Designing a minibinder against UPF0291 protein SG0102_14730

The target is UPF0291 protein SG0102_14730, from Bacillota.

Target sequence: MANEMEQLIAEINALAHKSKEVGLTDEEKERQQALRAKYIEIFKGNLRSQLENIRVVDPNGNDITPRRKHKKVN

Starting binder sequence: QLFKNFIEFFKLSGDSDDEIMKAFDKIFKDALDDFDEIYDEKENKKAYKLVKKNLKKYMKEDKKEIKKELKQ

Co-folded model of the target and the binder:
Amino acid sequence: MANEMEQLIAEINALAHKSKEVGLTDEEKERQQALRAKYIEIFKGNLRSQLENIRVVDPNGNDITPRRKHKKVN
Amino acid sequence: QLFKNFIEFFKLSGDSDDEIMKAFDKIFKDALDDFDEIYDEKENKKAYKLVKKNLKKYMKEDKKEIKKELKQ
Repeated sequence: MANEMEQLIAEINALAHKSKEVGLTDEEKERQQALRAKYIEIFKGNLRSQLENIRVVDPNGNDITPRRKHKKVN
Repeated sequence: QLFKNFIEFFKLSGDSDDEIMKAFDKIFKDALDDFDEIYDEKENKKAYKLVKKNLKKYMKEDKKEIKKELKQ
């Protein structure tokens, strides 16, 4: 569900609106920076998920996807 | 859509176009580093390099899209 992302975007837009009208307090600037960092983390998580689902197939139809390095020890 | 909100937020928070591009470059650089952590180059070097090359290609294309959005 995109509720967390939608809420994040709504807060970003609200702070942007306030910034244009009256400017932001130091606390609101801190909040803005926290929202920025959170947005970046979600964006990076999406990219990592796409990387984990990469498939490479040679012309013969063989899956030659690079071997995943990480193997849990135990 | 996500690019528009990302760019709009950074512009309104006072970041310059250069700062926005640097943030995006860092995000993609971190994605390349993640690729190196996930996949073993030694096991299948040709496929590893091919996938990494394609990732760099996508990054370049995404950067062009961001540039277009910044011009508006």

The structures and binding outcomes described here are all predictions, with no affinity measurements behind them.

The first variant combines N5Q, F10W and D30S in the binder, and predicted binding is essentially unchanged. In helix 1, N5 rests against target I9, whereas Q5 makes a backbone hydrogen bond with target Y39. F10 lies against target R36 and I40, but the larger tryptophan finds no lasting contact. In helix 2, S30 still touches target K44 but cannot form the aspartate's salt bridge. Gains elsewhere, such as binder D34 packing against target R48, may offset these losses. The starting sequence remains the working design.

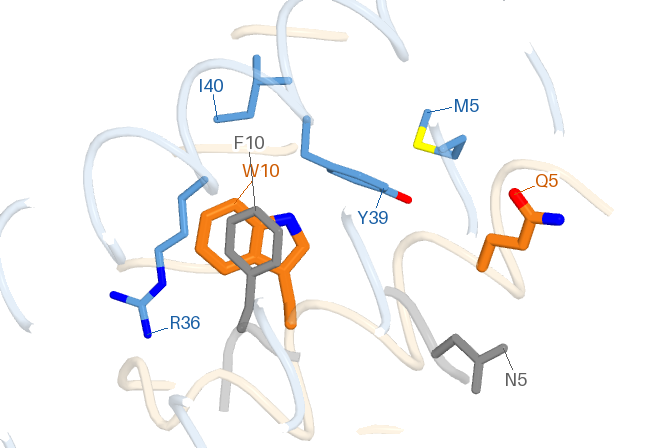
N5Q and F10W near target M5, R36, Y39 and I40, with the old binder laid onto the new pose, old side chains in gray, new ones in orange and target residues in blue. Here and below, any dashes link polar atoms that lie close in one sampled model; the description keeps to bonds found in a majority of the models.

With Y39P, D40L and L55F, the binder is predicted to bind worse. In the loop between helices 2 and 3, binder Y39 hydrogen-bonds to the backbone of target L51 and nestles among target L51, P66 and R68, while D40 pairs backbones with target R67. L55, in helix 3, also touches target L51. The variant cannot be placed reliably on the target. Proline removes the aromatic ring and constrains the loop, but its effect cannot be separated from the others.

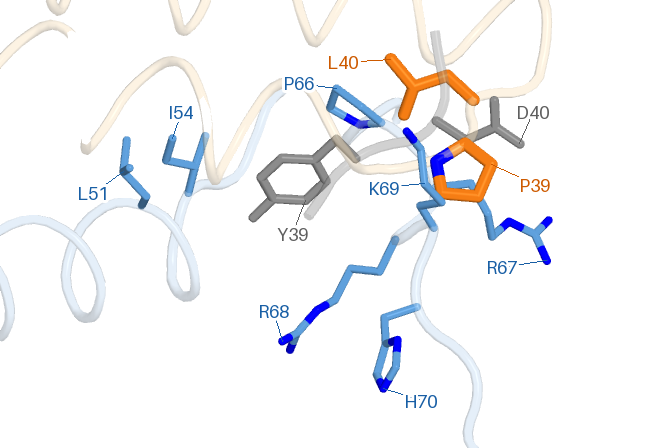
Y39P and D40L laid onto the earlier pose, near target L51, P66, R67, R68 and K69.

L2I, F9P and F24Y together leave predicted affinity about the same. Near the binder's N-terminus, position 2 trades a backbone hydrogen bond with target Y39 for contact with target F43. In helix 1, F9 meets target I12, Q32 and R36, whereas P9 meets target I9, I12 and Y39. Position 24, in helix 2, goes from grazing target F43 to having no steady partner. Proline usually strains a helix, so the new hydrophobic contacts may be compensating. None of these changes is kept.

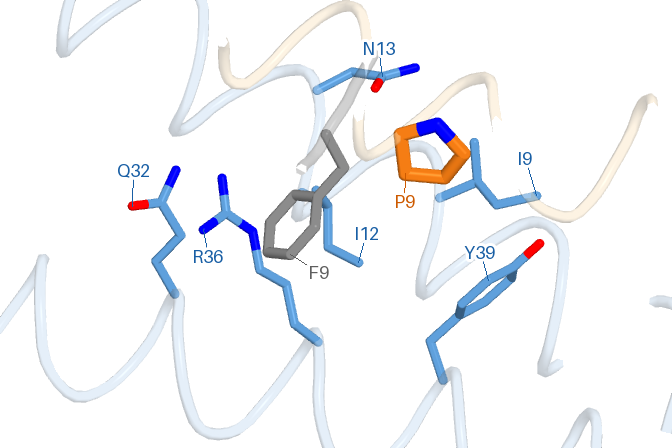
F9P with target I9, I12, Q32, R36 and Y39.

Next comes D40N, with predicted binding unchanged. Both versions of this loop residue form a backbone-to-backbone hydrogen bond with target R67 and lean against target K69. The negative charge therefore seems dispensable, despite these basic neighbors. The working design keeps D40.

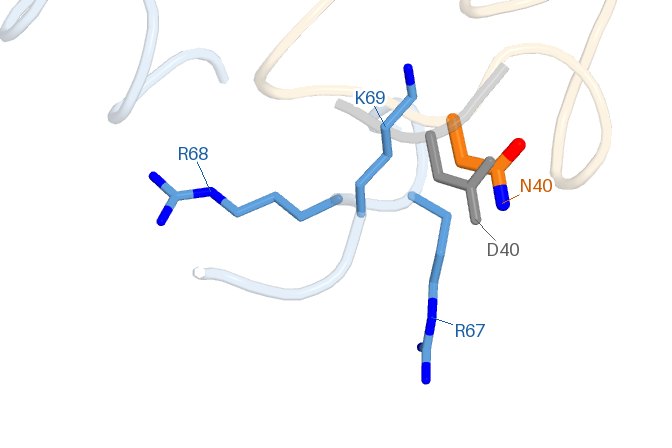
D40N beside target R67, R68 and K69.

N44I, in the same loop, is disfavored by the calculation. N44 hydrogen-bonds to the backbone of target I64, and with isoleucine no dependable binding pose emerges. A hydrocarbon side chain cannot make that bond, and its beta branch may also suit the loop poorly.

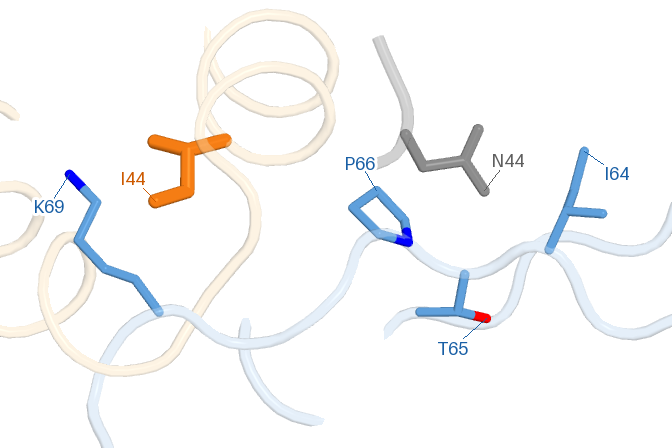
N44I laid onto the earlier pose, near target I64, T65 and P66.

The change D40F lowers predicted affinity. The aspartate's contacts with target R67 and K69 give way to an uncertain placement of the whole binder. Since asparagine is tolerated here and leucine was part of a disfavored variant, this position appears to prefer a small polar residue, perhaps to preserve the loop shape needed for backbone pairing.

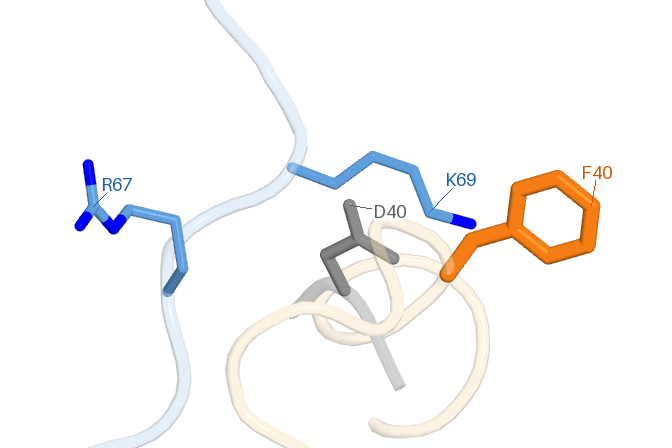
D40F laid onto the earlier pose, beside target R67 and K69.

For L12A, E43A and L50V, predicted binding is about level with the working design. In helix 1, L12 reaches target A16 and K20, while the shorter alanine touches target N13. Loop position 43 stays against target R67 without its charge, and position 50, in helix 3, only brushes target V56 either way. Binder N5 and F6 gain backbone hydrogen bonds with target Y39. The replaced side chains seem nonessential in this combination, which is not carried forward.

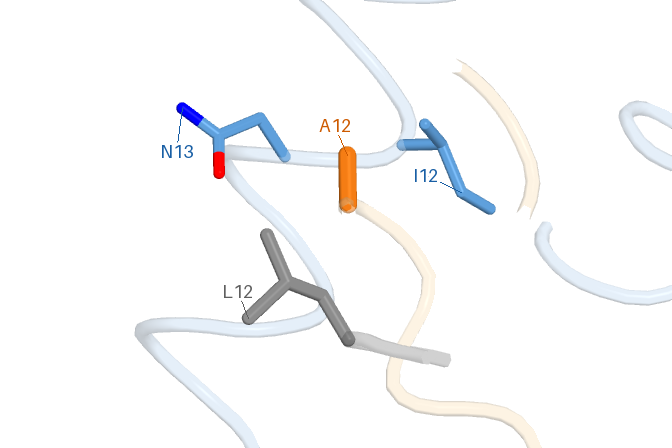
L12A near target I12 and N13, with the old binder laid onto the new pose.

Y48L, in helix 3, reduces predicted binding. The tyrosine makes only glancing contact with target P66, yet the leucine variant has no well-defined pose. So slight a contact does not explain the result.

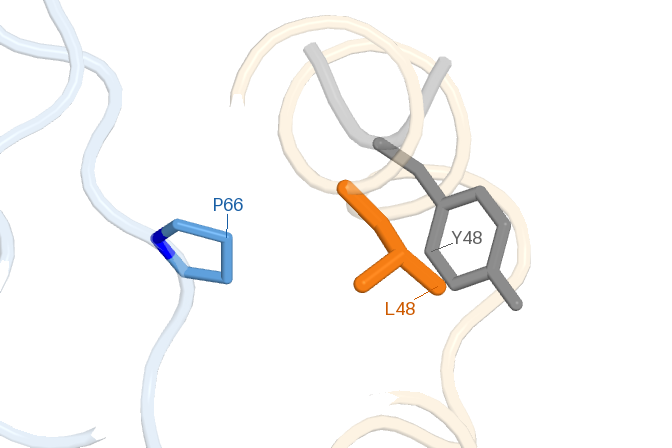
Y48L beside target P66.

N44L is computed to be unfavorable. Like isoleucine, leucine has no side-chain group to hydrogen-bond with the backbone of target I64, and the complex again becomes uncertain. Leucine is not beta-branched, so loss of the polar amide is the likelier explanation for both results. N44 stays.

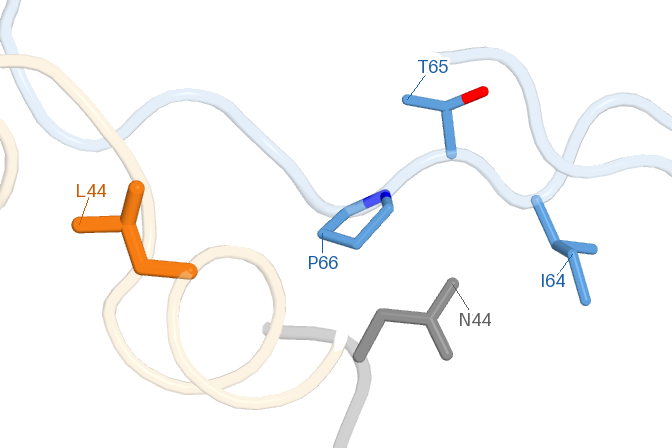
N44L laid onto the earlier pose, near target I64, T65 and P66.

With F3I, at the start of helix 1, predicted affinity hardly moves. F3 sits against target F43, which the isoleucine only skims. This aromatic pairing apparently contributes little, and the working design is still the starting sequence.

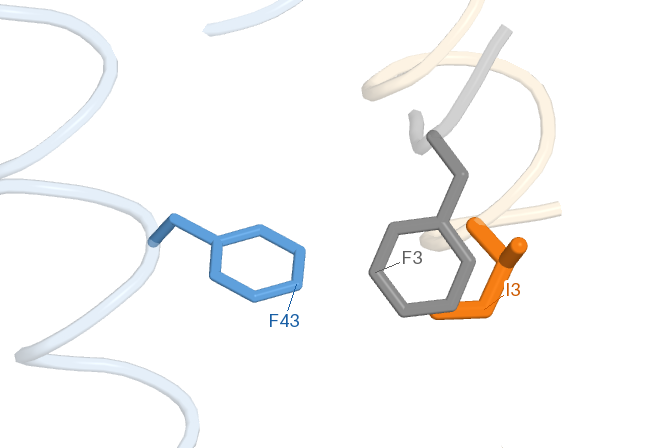
F3I beside target F43.

The F10M variant is predicted to bind far better. Methionine lies against the same target residues as phenylalanine, R36 and I40. Elsewhere, binder D34 gains packing against target R48, and binder F9 loses contact with target R36. These shifts alone do not explain so large a gain. A slim, flexible hydrophobic chain may fit this site better than a rigid ring, which would agree with tryptophan's failure to settle here. This variant becomes the working design.

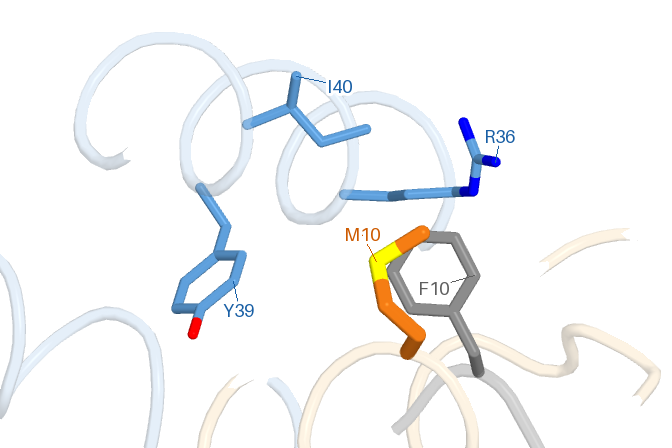
F10M with target R36, Y39 and I40.

Adding N5D, A31N and E37D sharply reduces predicted binding. In the working design, N5 now only grazes target Y39, while in helix 2, A31 sits against target L47 and E37 forms a salt bridge with target R48. The variant yields no trustworthy pose. Pressing a larger, polar asparagine against a leucine is a plausible cost, though that change is not tested alone. The variant is set aside.

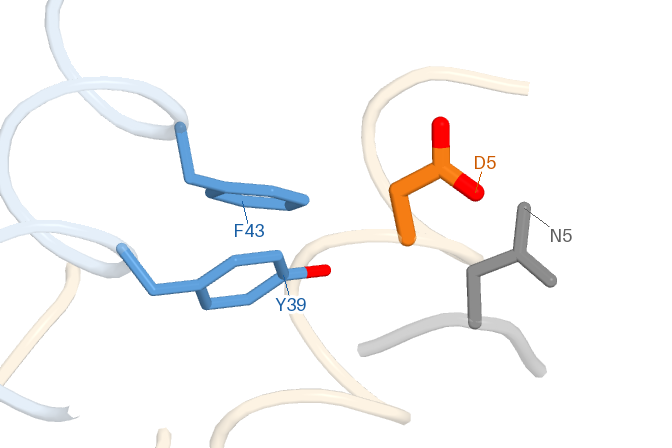
N5D laid onto the earlier pose, near target Y39 and F43.

The combination of F9M, Y48G and V51P is strongly disfavored by the calculation. In the working design, F9 now occupies a hydrophobic patch formed by target L8, I9, I12, L35 and Y39. In helix 3, Y48 brushes target P66, and V51 contacts target I54, V56 and P66. No reliable complex is found after the changes. Glycine and proline a turn apart could well disrupt helix 3, and losing the F9 ring may add to the cost.

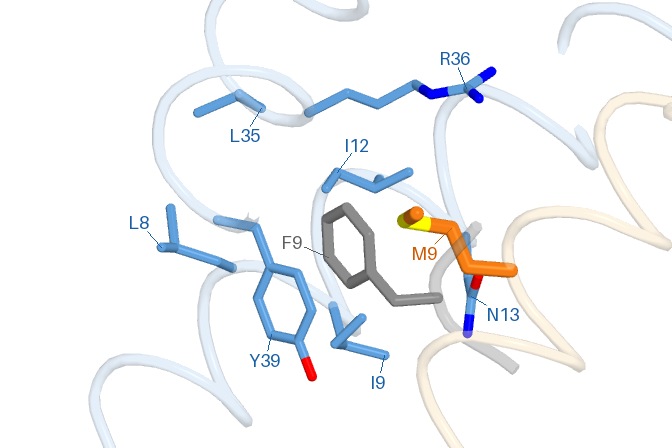
F9M among target L8, I9, I12, L35 and Y39.

L2P improves predicted binding. Neither leucine nor proline holds a steady target contact from this N-terminal position, but nearby binder F6 gains contact with target I40. The effect is probably indirect, with proline perhaps ordering the entry into helix 1. L2P joins F10M in the working design.

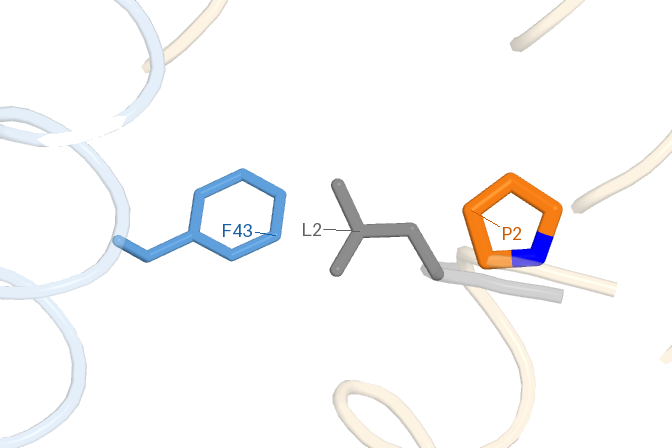
L2P with target F43.

With E37D, Y39F and E43S, predicted affinity is higher. The shorter D37 keeps the salt bridge to target R48. Lacking the hydroxyl, F39 loses the hydrogen bond to the backbone of target L51, along with packing against target L51 and I54, but remains against target P66 and R68. S43 replaces a salt bridge to target R67 with a hydrogen bond to that residue's backbone. Binder I38, A47 and Y48 gain contacts with target L51, I64 and P66, respectively, while binder V51 loses target P66.

The loop and its flanking helices may be seating better as a unit, although no single change can take the credit. The result also suggests that E37D was not the main problem when it accompanied N5D and A31N. All three changes enter the working design.

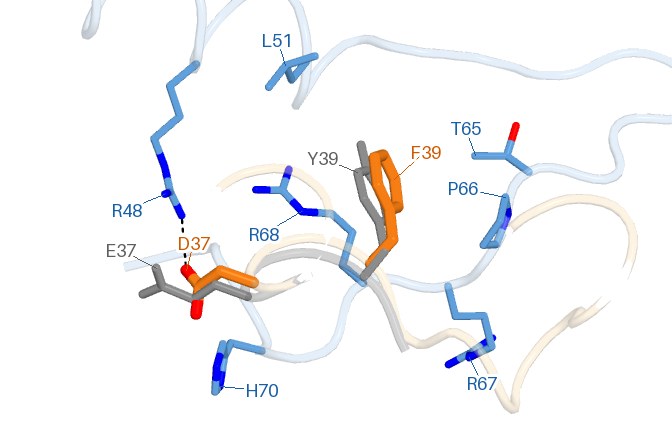
Y39F and E37D near target R48, L51, P66, R67 and R68.

D34E, in helix 2, is predicted to bind worse. Both acids lie against target R48 and form a salt bridge with it, so the contacts do not account for the difference. The extra methylene may make the same pairing harder to hold. D34 is retained.

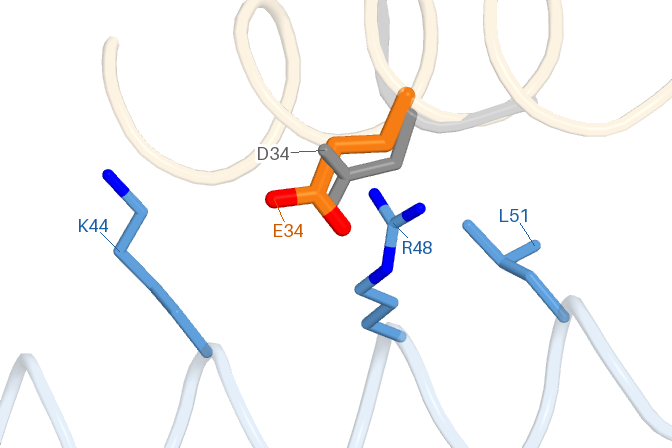
D34E with target K44, R48 and L51.

For A23K, also in helix 2, predicted affinity is lower. Alanine scarcely reaches target R36, whereas lysine lies against target I40. Meanwhile, binder I27 loses its contact with target I40, S13 its backbone hydrogen bond with target Q32, and D40 its contact with target K69. The long side chain may displace useful packing, and it brings positive charge toward a basic surface. The change is dropped.

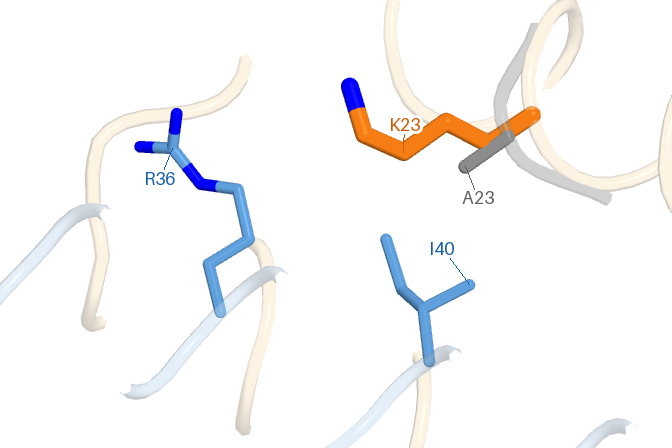
A23K beside target R36 and I40.

The best design overall carries L2P, F10M, E37D, Y39F and E43S, and is predicted to bind far better than the starting binder, with a confidently modelled interface.

Final binder sequence: QPFKNFIEFMKLSGDSDDEIMKAFDKIFKDALDDFDDIFDEKSNKKAYKLVKKNLKKYMKEDKKEIKKELKQ

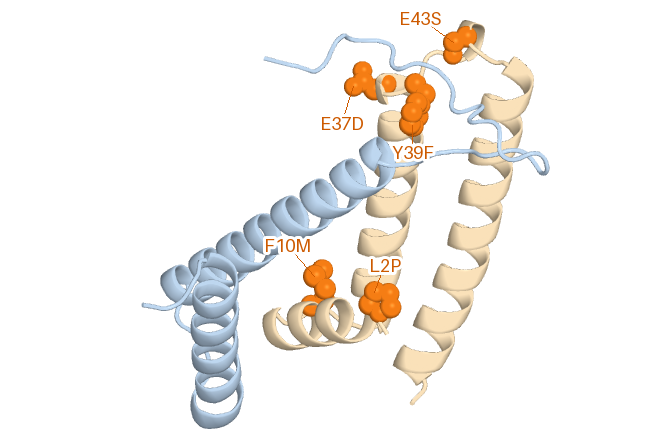
The whole final complex, with the target in pale blue, the binder in pale orange and the side chains that differ from the start as orange spheres.

Along the target's helices, the predictions favor well-fitted hydrophobic side chains bordered by acids. Binder F6 and F9 cover the surface around target I12, Y39 and F43, while I27, A31 and L55 continue the packing across target I40, L47 and L51. The clearest preference is at binder position 10, for flexible methionine over an aromatic ring against target R36 and I40. Binder D15 pairs with target R36, D30 with target K44, and D34 and D37 with target R48. Aspartate is favored over glutamate at 34, whereas the salt bridge at 30 appears less critical. Away from direct contact, proline is favored at binder position 2.

Along the target's loop from I64 to K69, the predictions favor hydrogen bonds to the backbone, made by the main chain of binder I38 and D40 and by S43 and N44. That calls for a small polar residue at 40 and asparagine at 44, with binder F39 and Y48 supplying rings against target P66, and V51 resting on target I54 and V56. The calculations argue against large hydrophobic residues at binder positions 40 and 44, leucine at 48 and lysine at 23. Less certainly, because these changes came in groups, they also argue against asparagine at 31, proline at 39, and helix-breaking residues in helix 3.